# Shaping a minibinder against a toxin 15 domain

The site on this Bacillales protein, the Novel toxin 15 domain-containing protein, posed a mixed chemical problem. Its helices presented charged arginines, small serines and a tyrosine, beside a polar stretch bearing asparagines and a histidine. Covering such groups costs them their contact with water, which a binder must repay. A 92-residue minibinder faced this surface with its β-strands.

Target sequence: MFSVKSEGREKITKDTGNSKHLDDLPRIKKIDVNFNRNVKHDSEEFARQLKDQEKGMNELTVDEYLKNRKKYLEQGRAIEGNIAQQAAREEAYVKKVNELQREGLTLSQANKQAKEWLDTQAALHNPDQIAGGKAELIGGLGDRRINSSIGSQWRYRIDIVDEQIREITKSMKPEQLKTTYLNVKLTH

Starting binder sequence: MKFEVDGIEIELSRDGEVATLKSLNPDYLKIEVDVVPLNDDEYLYVLYLLAENKKGKTFESFLALPIKKDWSDEEVAEKAKKRLEEFFKAIE

Predicted structure:
């Protein structure tokens, strides 16, 4: 669907250096944000959720981030996120039941295990709405305890991120804010 | 150490970087605590709550509490009590 020009499509074909293209986007200077994993939480899942939030943040322009942050500060978490979350959970449930049946469970067993699994899961925003995520954009499911831990830690890290972004971008013109992307690294 | 919130007795136990808040009325309030470092001077306690209000409606939530590493059990309990009081007021 890059049909604006035939040349645009060719310029993007087969270049497996997606990181190089991402590196070529106009970005603010890097901001590091550290998170801490509780020792009881699965390390692979924790890293996965952070990396997904990092990716989602870095897909925002400065303008989008600031607008989303202002909306969050004024209105809190958006209601439309609940509808999208329910849809994501229903899709994941059906997919999980099908997986379990392919593994040999009866429909009754698969339904029970899928429900138990779903109770451990939260719909993920990438990033969390507090960090500039859009309520209607659900990036799948993930471990509920880990998601809450990361969200709780954002509460005590996000104001510093806002302050750094404001300082970095104070001399930028509005047009630059709309075309310059975030550059955050979420560490642990 | 024990304290009370909304008529519910809660027992705080701490051992280094491990903390528990045990409700003695689990039908009305269950609490689990995860502890992570927040900075050089503080831990972050993440409280996972399952609660029932006086109308019998169930609420599932989490609360984040910054706790100074040098606080006594009494100071931690006071912080937790105040935050849990706000929670119960919000779910009335």
């Amino acid at each position: 669907m890059f049909s604006v020009k035939s040349e645009g499509r060719e310029k993007i074909t087969k270049d497996t250096g997606n990181s190089k293209h991402l590196d070529d986007l106009p970005r603010i200077k890097k901001i590091d944000v550290n998170f801490n994993r509780n020792v009881k939480h699965d390390s692979e899942e924790f890293a996965r959720q952070l990396k997904d939030q990092e990716k989602g943040m870095n897909e925002l322009t400065v303008d989008e981030y600031l607008k989303n942050r202002k909306k969050y500060l004024e209105q809190g978490r958006a209601i439309e996120g609940n509808i999208a979350q329910q849809a994501a959970r229903e899709e994941a449930y059906v997919k999980k039941v099908n997986e379990l049946q392919r593994e040999g469970l009866t429909l009754s067993q698969a339904n029970k295990q899928a429900k138990e699994w779903l109770d451990t899961q939260a719909a993920l925003h990438n990033p969390d709405q507090i960090a500039g995520g859009k309520a209607e954009l659900i990036g799948g499911l993930g471990d509920r305890r880990i998601n809450s831990s990361i969200g709780s830690q954002w509460r005590y890290r996000i104001d510093i991120v806002d302050e750094q972004i404001r300082e970095i971008t104070k001399s930028m013109k509005p047009e630059q804010l709309k075309t310059t992307y975030l550059n955050v690294k979420l560490t642990h | 150490m024990k304290f009370e919130v909304d008529g519910i007795e809660i027992e705080l136990s701490r051992d280094g970087e491990v903390a528990t808040l045990k409700s003695l009325n689990p039908d009305y309030l269950k609490i689990e605590v995860d502890v992570v470092p927040l900075n050089d001077d503080e831990y972050l306690y993440v409280l996972y709550l399952l609660a029932e209000n006086k109308k019998g409606k169930t609420f599932e939530s989490f609360l984040a509490l910054p706790i100074k590493k040098d606080w006594s059990d009494e100071e931690v309990a006071e912080k937790a009590k105040k935050r849990l009081e706000e929670f119960f007021k919000a779910i009335e």

All structures and binding outcomes here were computed, and none was measured. Each variant was compared with the template, the best design up to that point. Changes always refer to the binder.

## 1. L44I and Y48F

L44I with Y48F was predicted to impair binding severely. In the template, Leu44 lay against target Ser152, Gln153 and Tyr156, while Tyr48 hydrogen-bonded to the backbone of target Arg145. The variant could not be placed reliably, so altered branching and the missing hydroxyl were only possible causes.

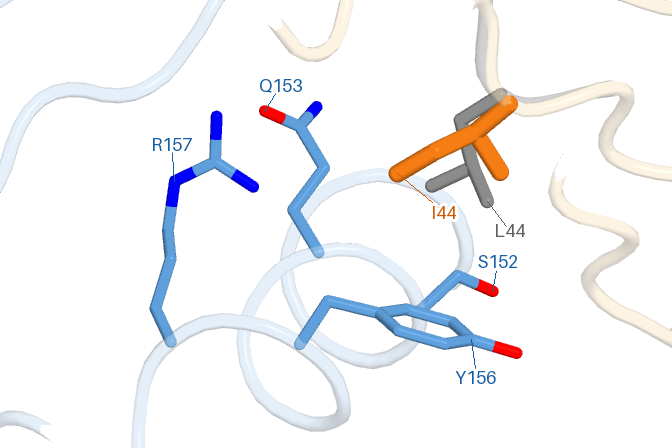
L44I on the template's pose near target Ser152, Gln153 and Tyr156, with the old side chain gray, the new one orange and target residues blue. Dashes in these pictures mark polar contacts in a single prediction; a bond that most other predictions lack is treated as absent in the text.

## 2. E32S and L38K

The variant carrying E32S and L38K ranked far lower. Glu32 had formed a salt bridge with target Arg145, and Leu38 had rested on target Tyr156. No dependable arrangement emerged, but removing an acid and adding a base probably suited this arginine-rich site poorly.

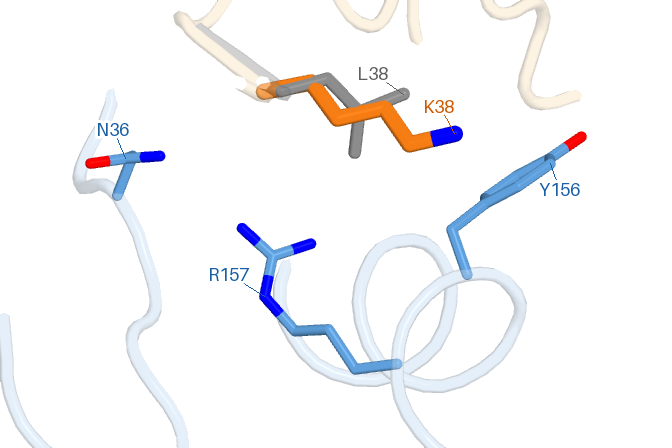
L38K on the template's pose, near target Tyr156 and Arg157.

## 3. D34Q and F62N

Predicted affinity was much lower with D34Q and F62N. Asp34 had paired with target Arg145, hydrogen-bonded to His41 and touched Asn38; Phe62 had covered target Ser148. The new contacts were uncertain, but neutral amides could supply neither the charge nor the broad ring.

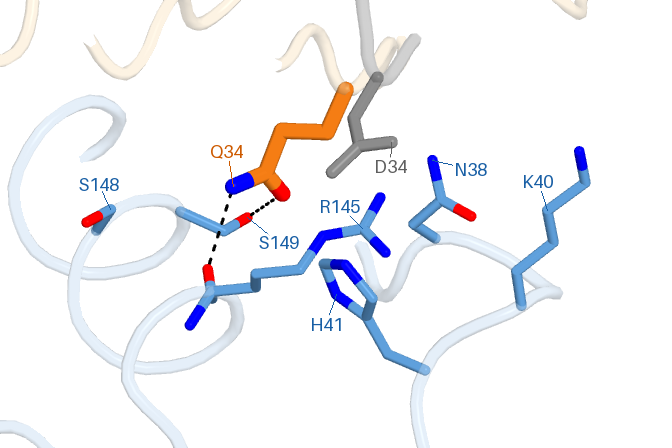
D34Q beside target Asn38, His41 and Arg145.

## 4. E32M and L38F

Together, E32M and L38F were predicted to destabilize the complex greatly. Methionine could not keep the salt bridge to target Arg145, and phenylalanine may have fitted target Tyr156 less well than leucine. Without a trustworthy structure, its fit remained unknown.

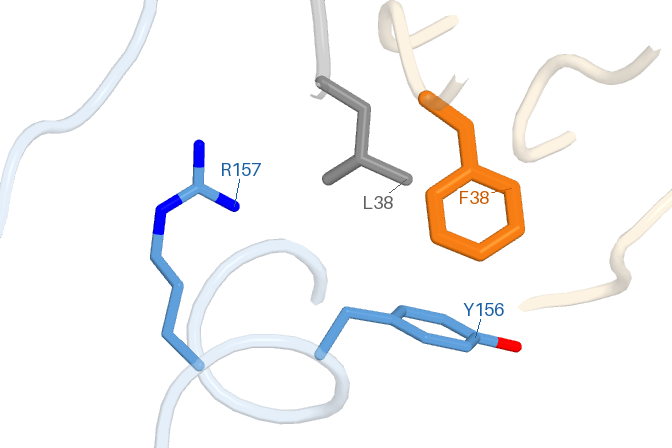
L38F beside target Tyr156 and Arg157.

## 5. V46F and F62T

V46F with F62T ranked lower. Val46 had only grazed target Ser152, whereas Phe62 had lain on target Ser148. Adding a ring at one position apparently did not make up for removing it at the other, though the variant's placement was unresolved.

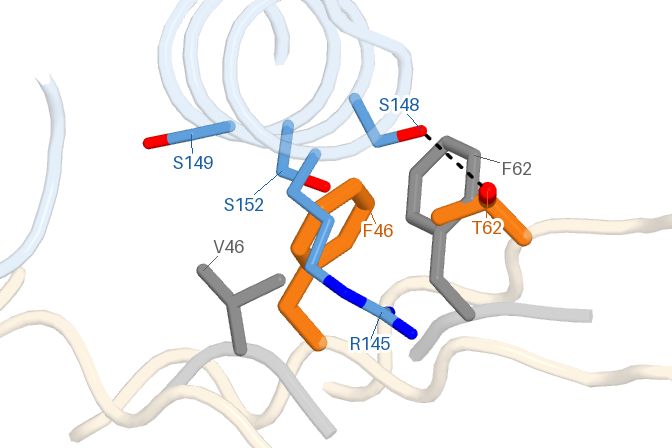
V46F and F62T near target Ser148, Ser149 and Ser152.

## 6. D34E and Y48Q

Combining D34E and Y48Q was predicted to diminish binding sharply. Both original residues had engaged target Arg145. Glutamate kept the charge on a longer chain, and glutamine gave up the ring. Either might have disturbed the fit, but no firm geometry showed how.

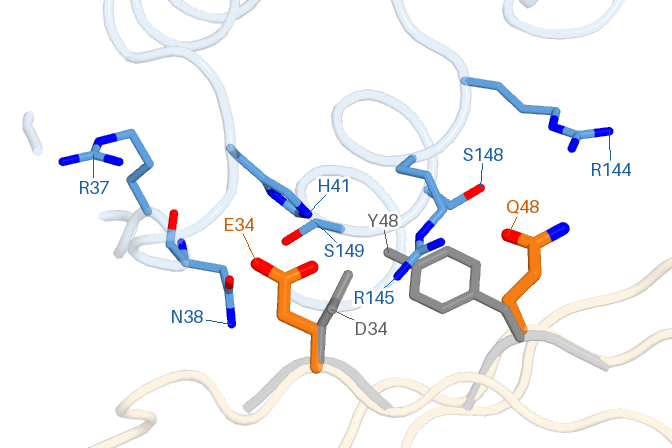
D34E and Y48Q on the template's pose, near target His41 and Arg145.

## 7. L44A and A64I

With L44A and A64I, predicted affinity was far lower. Leu44 and the binder's loop residue Ala64 had both touched target Ser152. Shrinking one may have left a hollow and enlarging the other may have caused crowding, although the new contacts were undetermined.

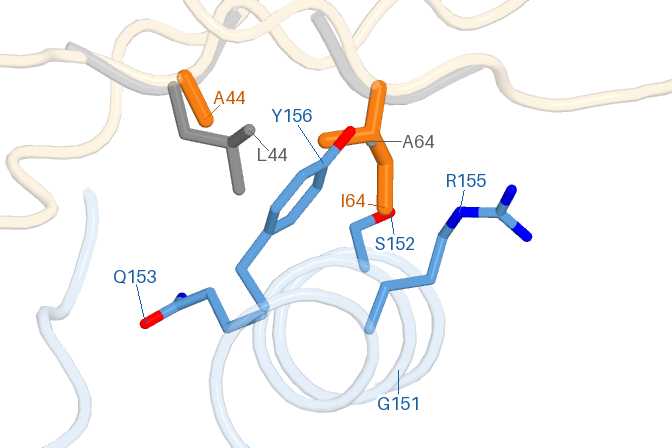
L44A and A64I on the template's pose, around target Ser152 and Tyr156.

## 8. L44Y and F62D

L44Y plus F62D ranked much lower, and its position on the target was unclear. Tyrosine was perhaps too bulky for leucine's place by target Tyr156, while aspartate put a charge, costly to bury, where a ring had covered target Ser148.

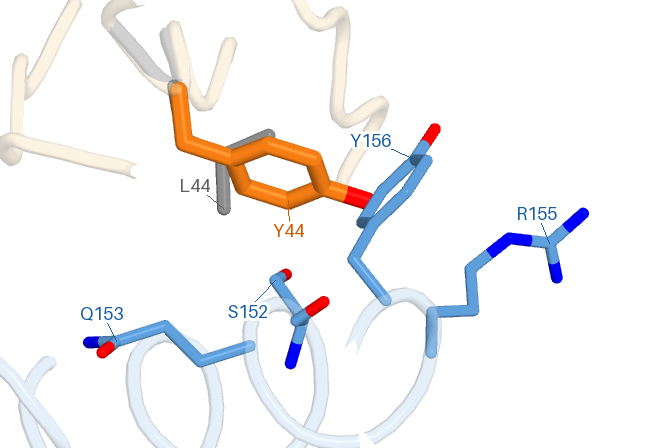
L44Y on the template's pose, near target Ser152, Gln153 and Tyr156.

## 9. E32I and D34E

The changes E32I and D34E were predicted to impair binding greatly. Both acids that had bridged to target Arg145 were altered, one removed and one lengthened. Disrupted charge pairing was plausible, though there was no reliable structure to confirm it.

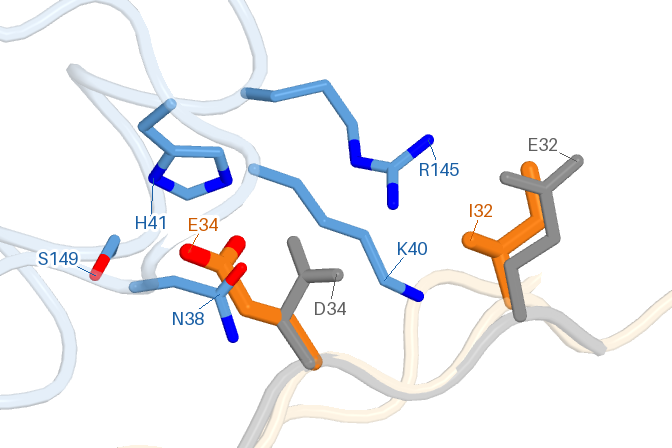
E32I and D34E on the template's pose, near target His41 and Arg145.

## 10. V36D and P37D

V36D with P37D was predicted to destabilize the complex severely. Val36 had nestled among target Asn36, Asn38 and Gln153, and the backbone of Pro37 had hydrogen-bonded to that same Asn36. The variant lacked a settled placement; added negative charge seemed no substitute for close nonpolar packing.

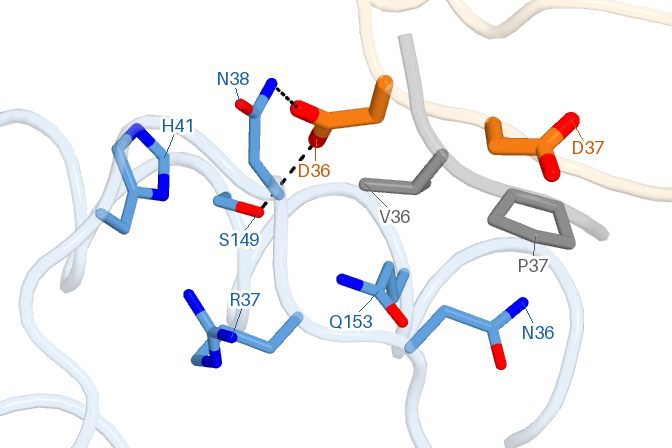
V36D and P37D among target Asn36, Asn38 and Gln153.

## 11. D34T and V36S

Predicted affinity was far lower after D34T and V36S. Threonine lacked the charge that Asp34 had offered target Arg145, and serine had less surface than valine for target Asn38 and Gln153. Either loss could have mattered, and the resulting interface was uncertain.

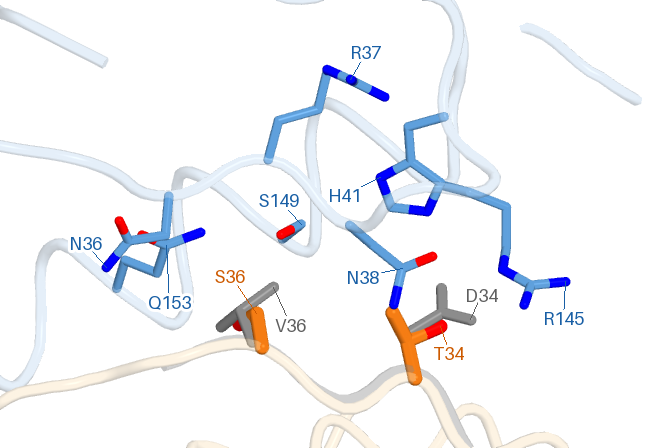
D34T and V36S on the template's pose, near target Asn38, Arg145 and Gln153.

## 12. P37S and P66F

P37S and P66F were together predicted to diminish binding. Pro37 had leaned on target Asn36, and Pro66 on target Tyr156. Proline also restricts the backbone, so these changes may have loosened the strands, but no secure model of the complex resulted.

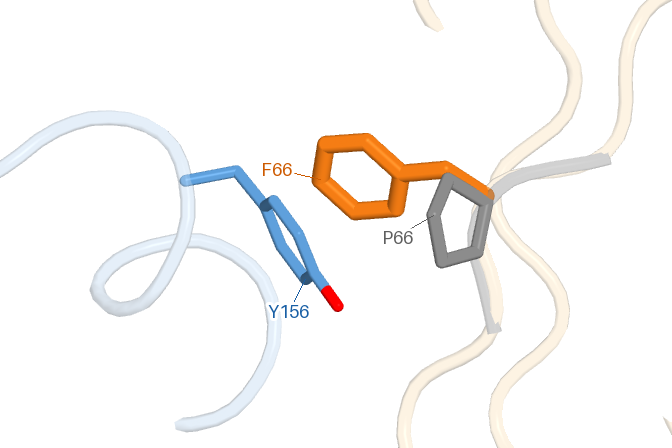
P66F on the template's pose, beside target Tyr156.

## 13. D34E and F62D

Pairing D34E with F62D ranked lower, again without a clear placement. The longer acid may have misaligned with target His41 and Arg145, and the ring over target Ser148 was gone. The contacts did not explain why the drop was milder than in variants 6, 8 and 9, which each shared a change.

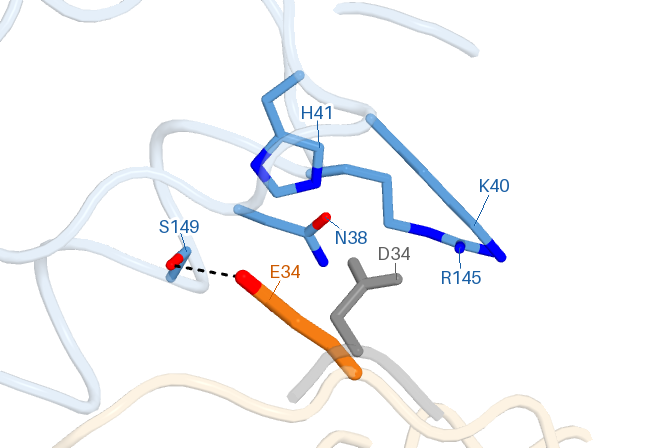
D34E beside target Asn38, His41 and Arg145.

## 14. V33F and D34T

V33F with D34T was predicted to impair binding heavily. Val33 had merely brushed target Lys40, and where the new ring sat was unresolved. As in variant 11, losing the salt bridge from Asp34 to target Arg145 was a plausible contributor, but D34T was never tested alone.

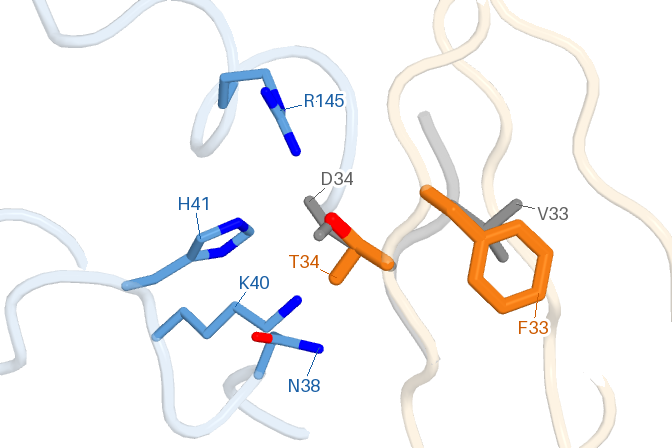
V33F and D34T on the template's pose, near target Lys40, His41 and Arg145.

## 15. V18N and V35D

V18N with V35D was predicted to boost binding greatly, and this variant became the template. Position 18 had no persistent target contact before or after. Position 35 kept its hydrogen bond to target Asn38, made through the backbone and so available to either residue.

Nearby, binder Val33 gained a backbone hydrogen bond to target Lys40, and binder Asp34 now packed against target His41. This suggested that the strand sat closer to the target loop, although neither change could be credited separately.

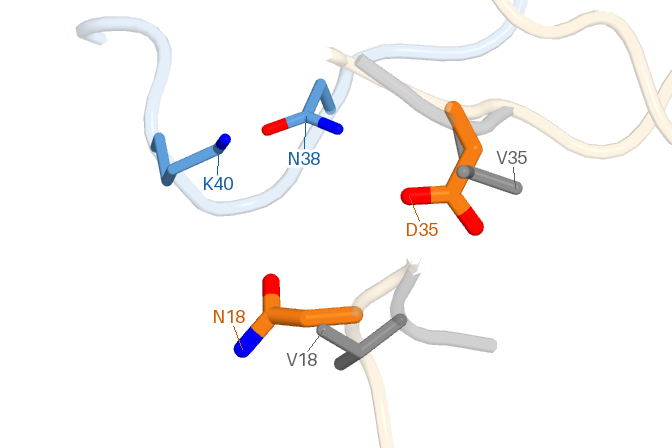
V18N and V35D, shown with target Asn38 and Lys40.

## 16. D35V and L47G

D35V with L47G ranked far higher than the new template and replaced it, with Asn18 carried forward. The restored Val35 kept the backbone bond to target Asn38. Leu47 had made no lasting target contact, whereas Gly47 lightly brushed target Ser148 and Ser152.

Its binder neighbours gained packing: Val46 against target Ser149 and Ser152, and Tyr48 against target Arg144. Meanwhile, binder Val33 lost its hydrogen bond to target Lys40, Tyr48 its bond to the Arg145 backbone, and Leu44 its contact with Ser152. Adjacent side chains in a strand point to opposite faces, so removing leucine may have let the sheet settle differently against the helical surface. The accompanying reversion left that an inference.

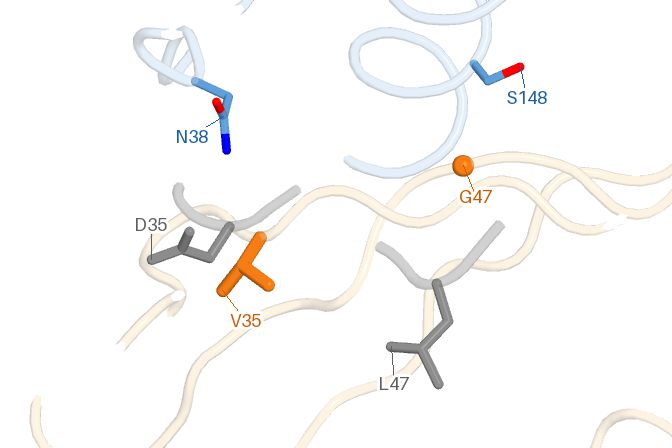
D35V and L47G, shown with target Asn38 and Ser148.

## What this target wants

Variant 16 was the best overall and ranked far higher than the start, differing from it only by V18N and L47G.

Final binder sequence: MKFEVDGIEIELSRDGENATLKSLNPDYLKIEVDVVPLNDDEYLYVGYLLAENKKGKTFESFLALPIKKDWSDEEVAEKAKKRLEEFFKAIE

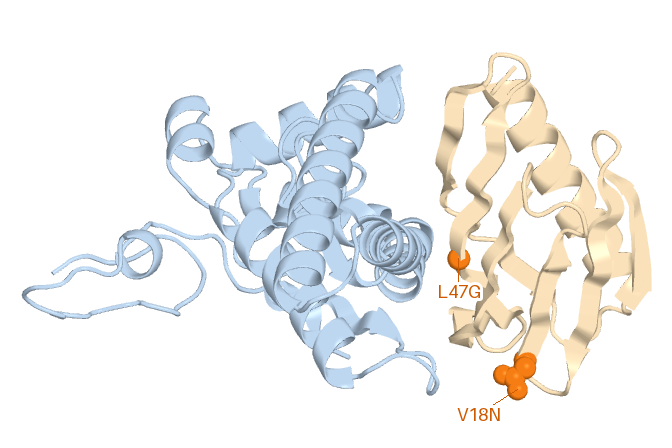
The whole final complex, with the target pale blue, the binder pale orange and the changes V18N and L47G as orange spheres.

The predictions favored acids facing the target's arginines: binder Glu32 and Asp34 for Arg145, and binder Glu60, never varied, for Arg144. The short Asp34 also reached target His41. Backbone hydrogen bonds tied binder Val35 and Pro37 to target Asn38 and Asn36, with nonpolar Val36 packed between them.

Along the helical surface, they favored nonpolar cover. Binder Leu38, Leu44 and Pro66 met target Tyr156, compact Val46 and Ala64 met target Ser152, and the rings of Tyr48 and Phe62 covered target Ser148.

They disfavored paired changes that neutralized or lengthened the acids, removed the rings or prolines, or resized the packing residues or made them polar. Both predicted gains preserved those side chains and altered positions that met the target through the backbone, faintly or not at all. Since every variant carried two changes, these preferences applied more firmly to combinations than to single residues.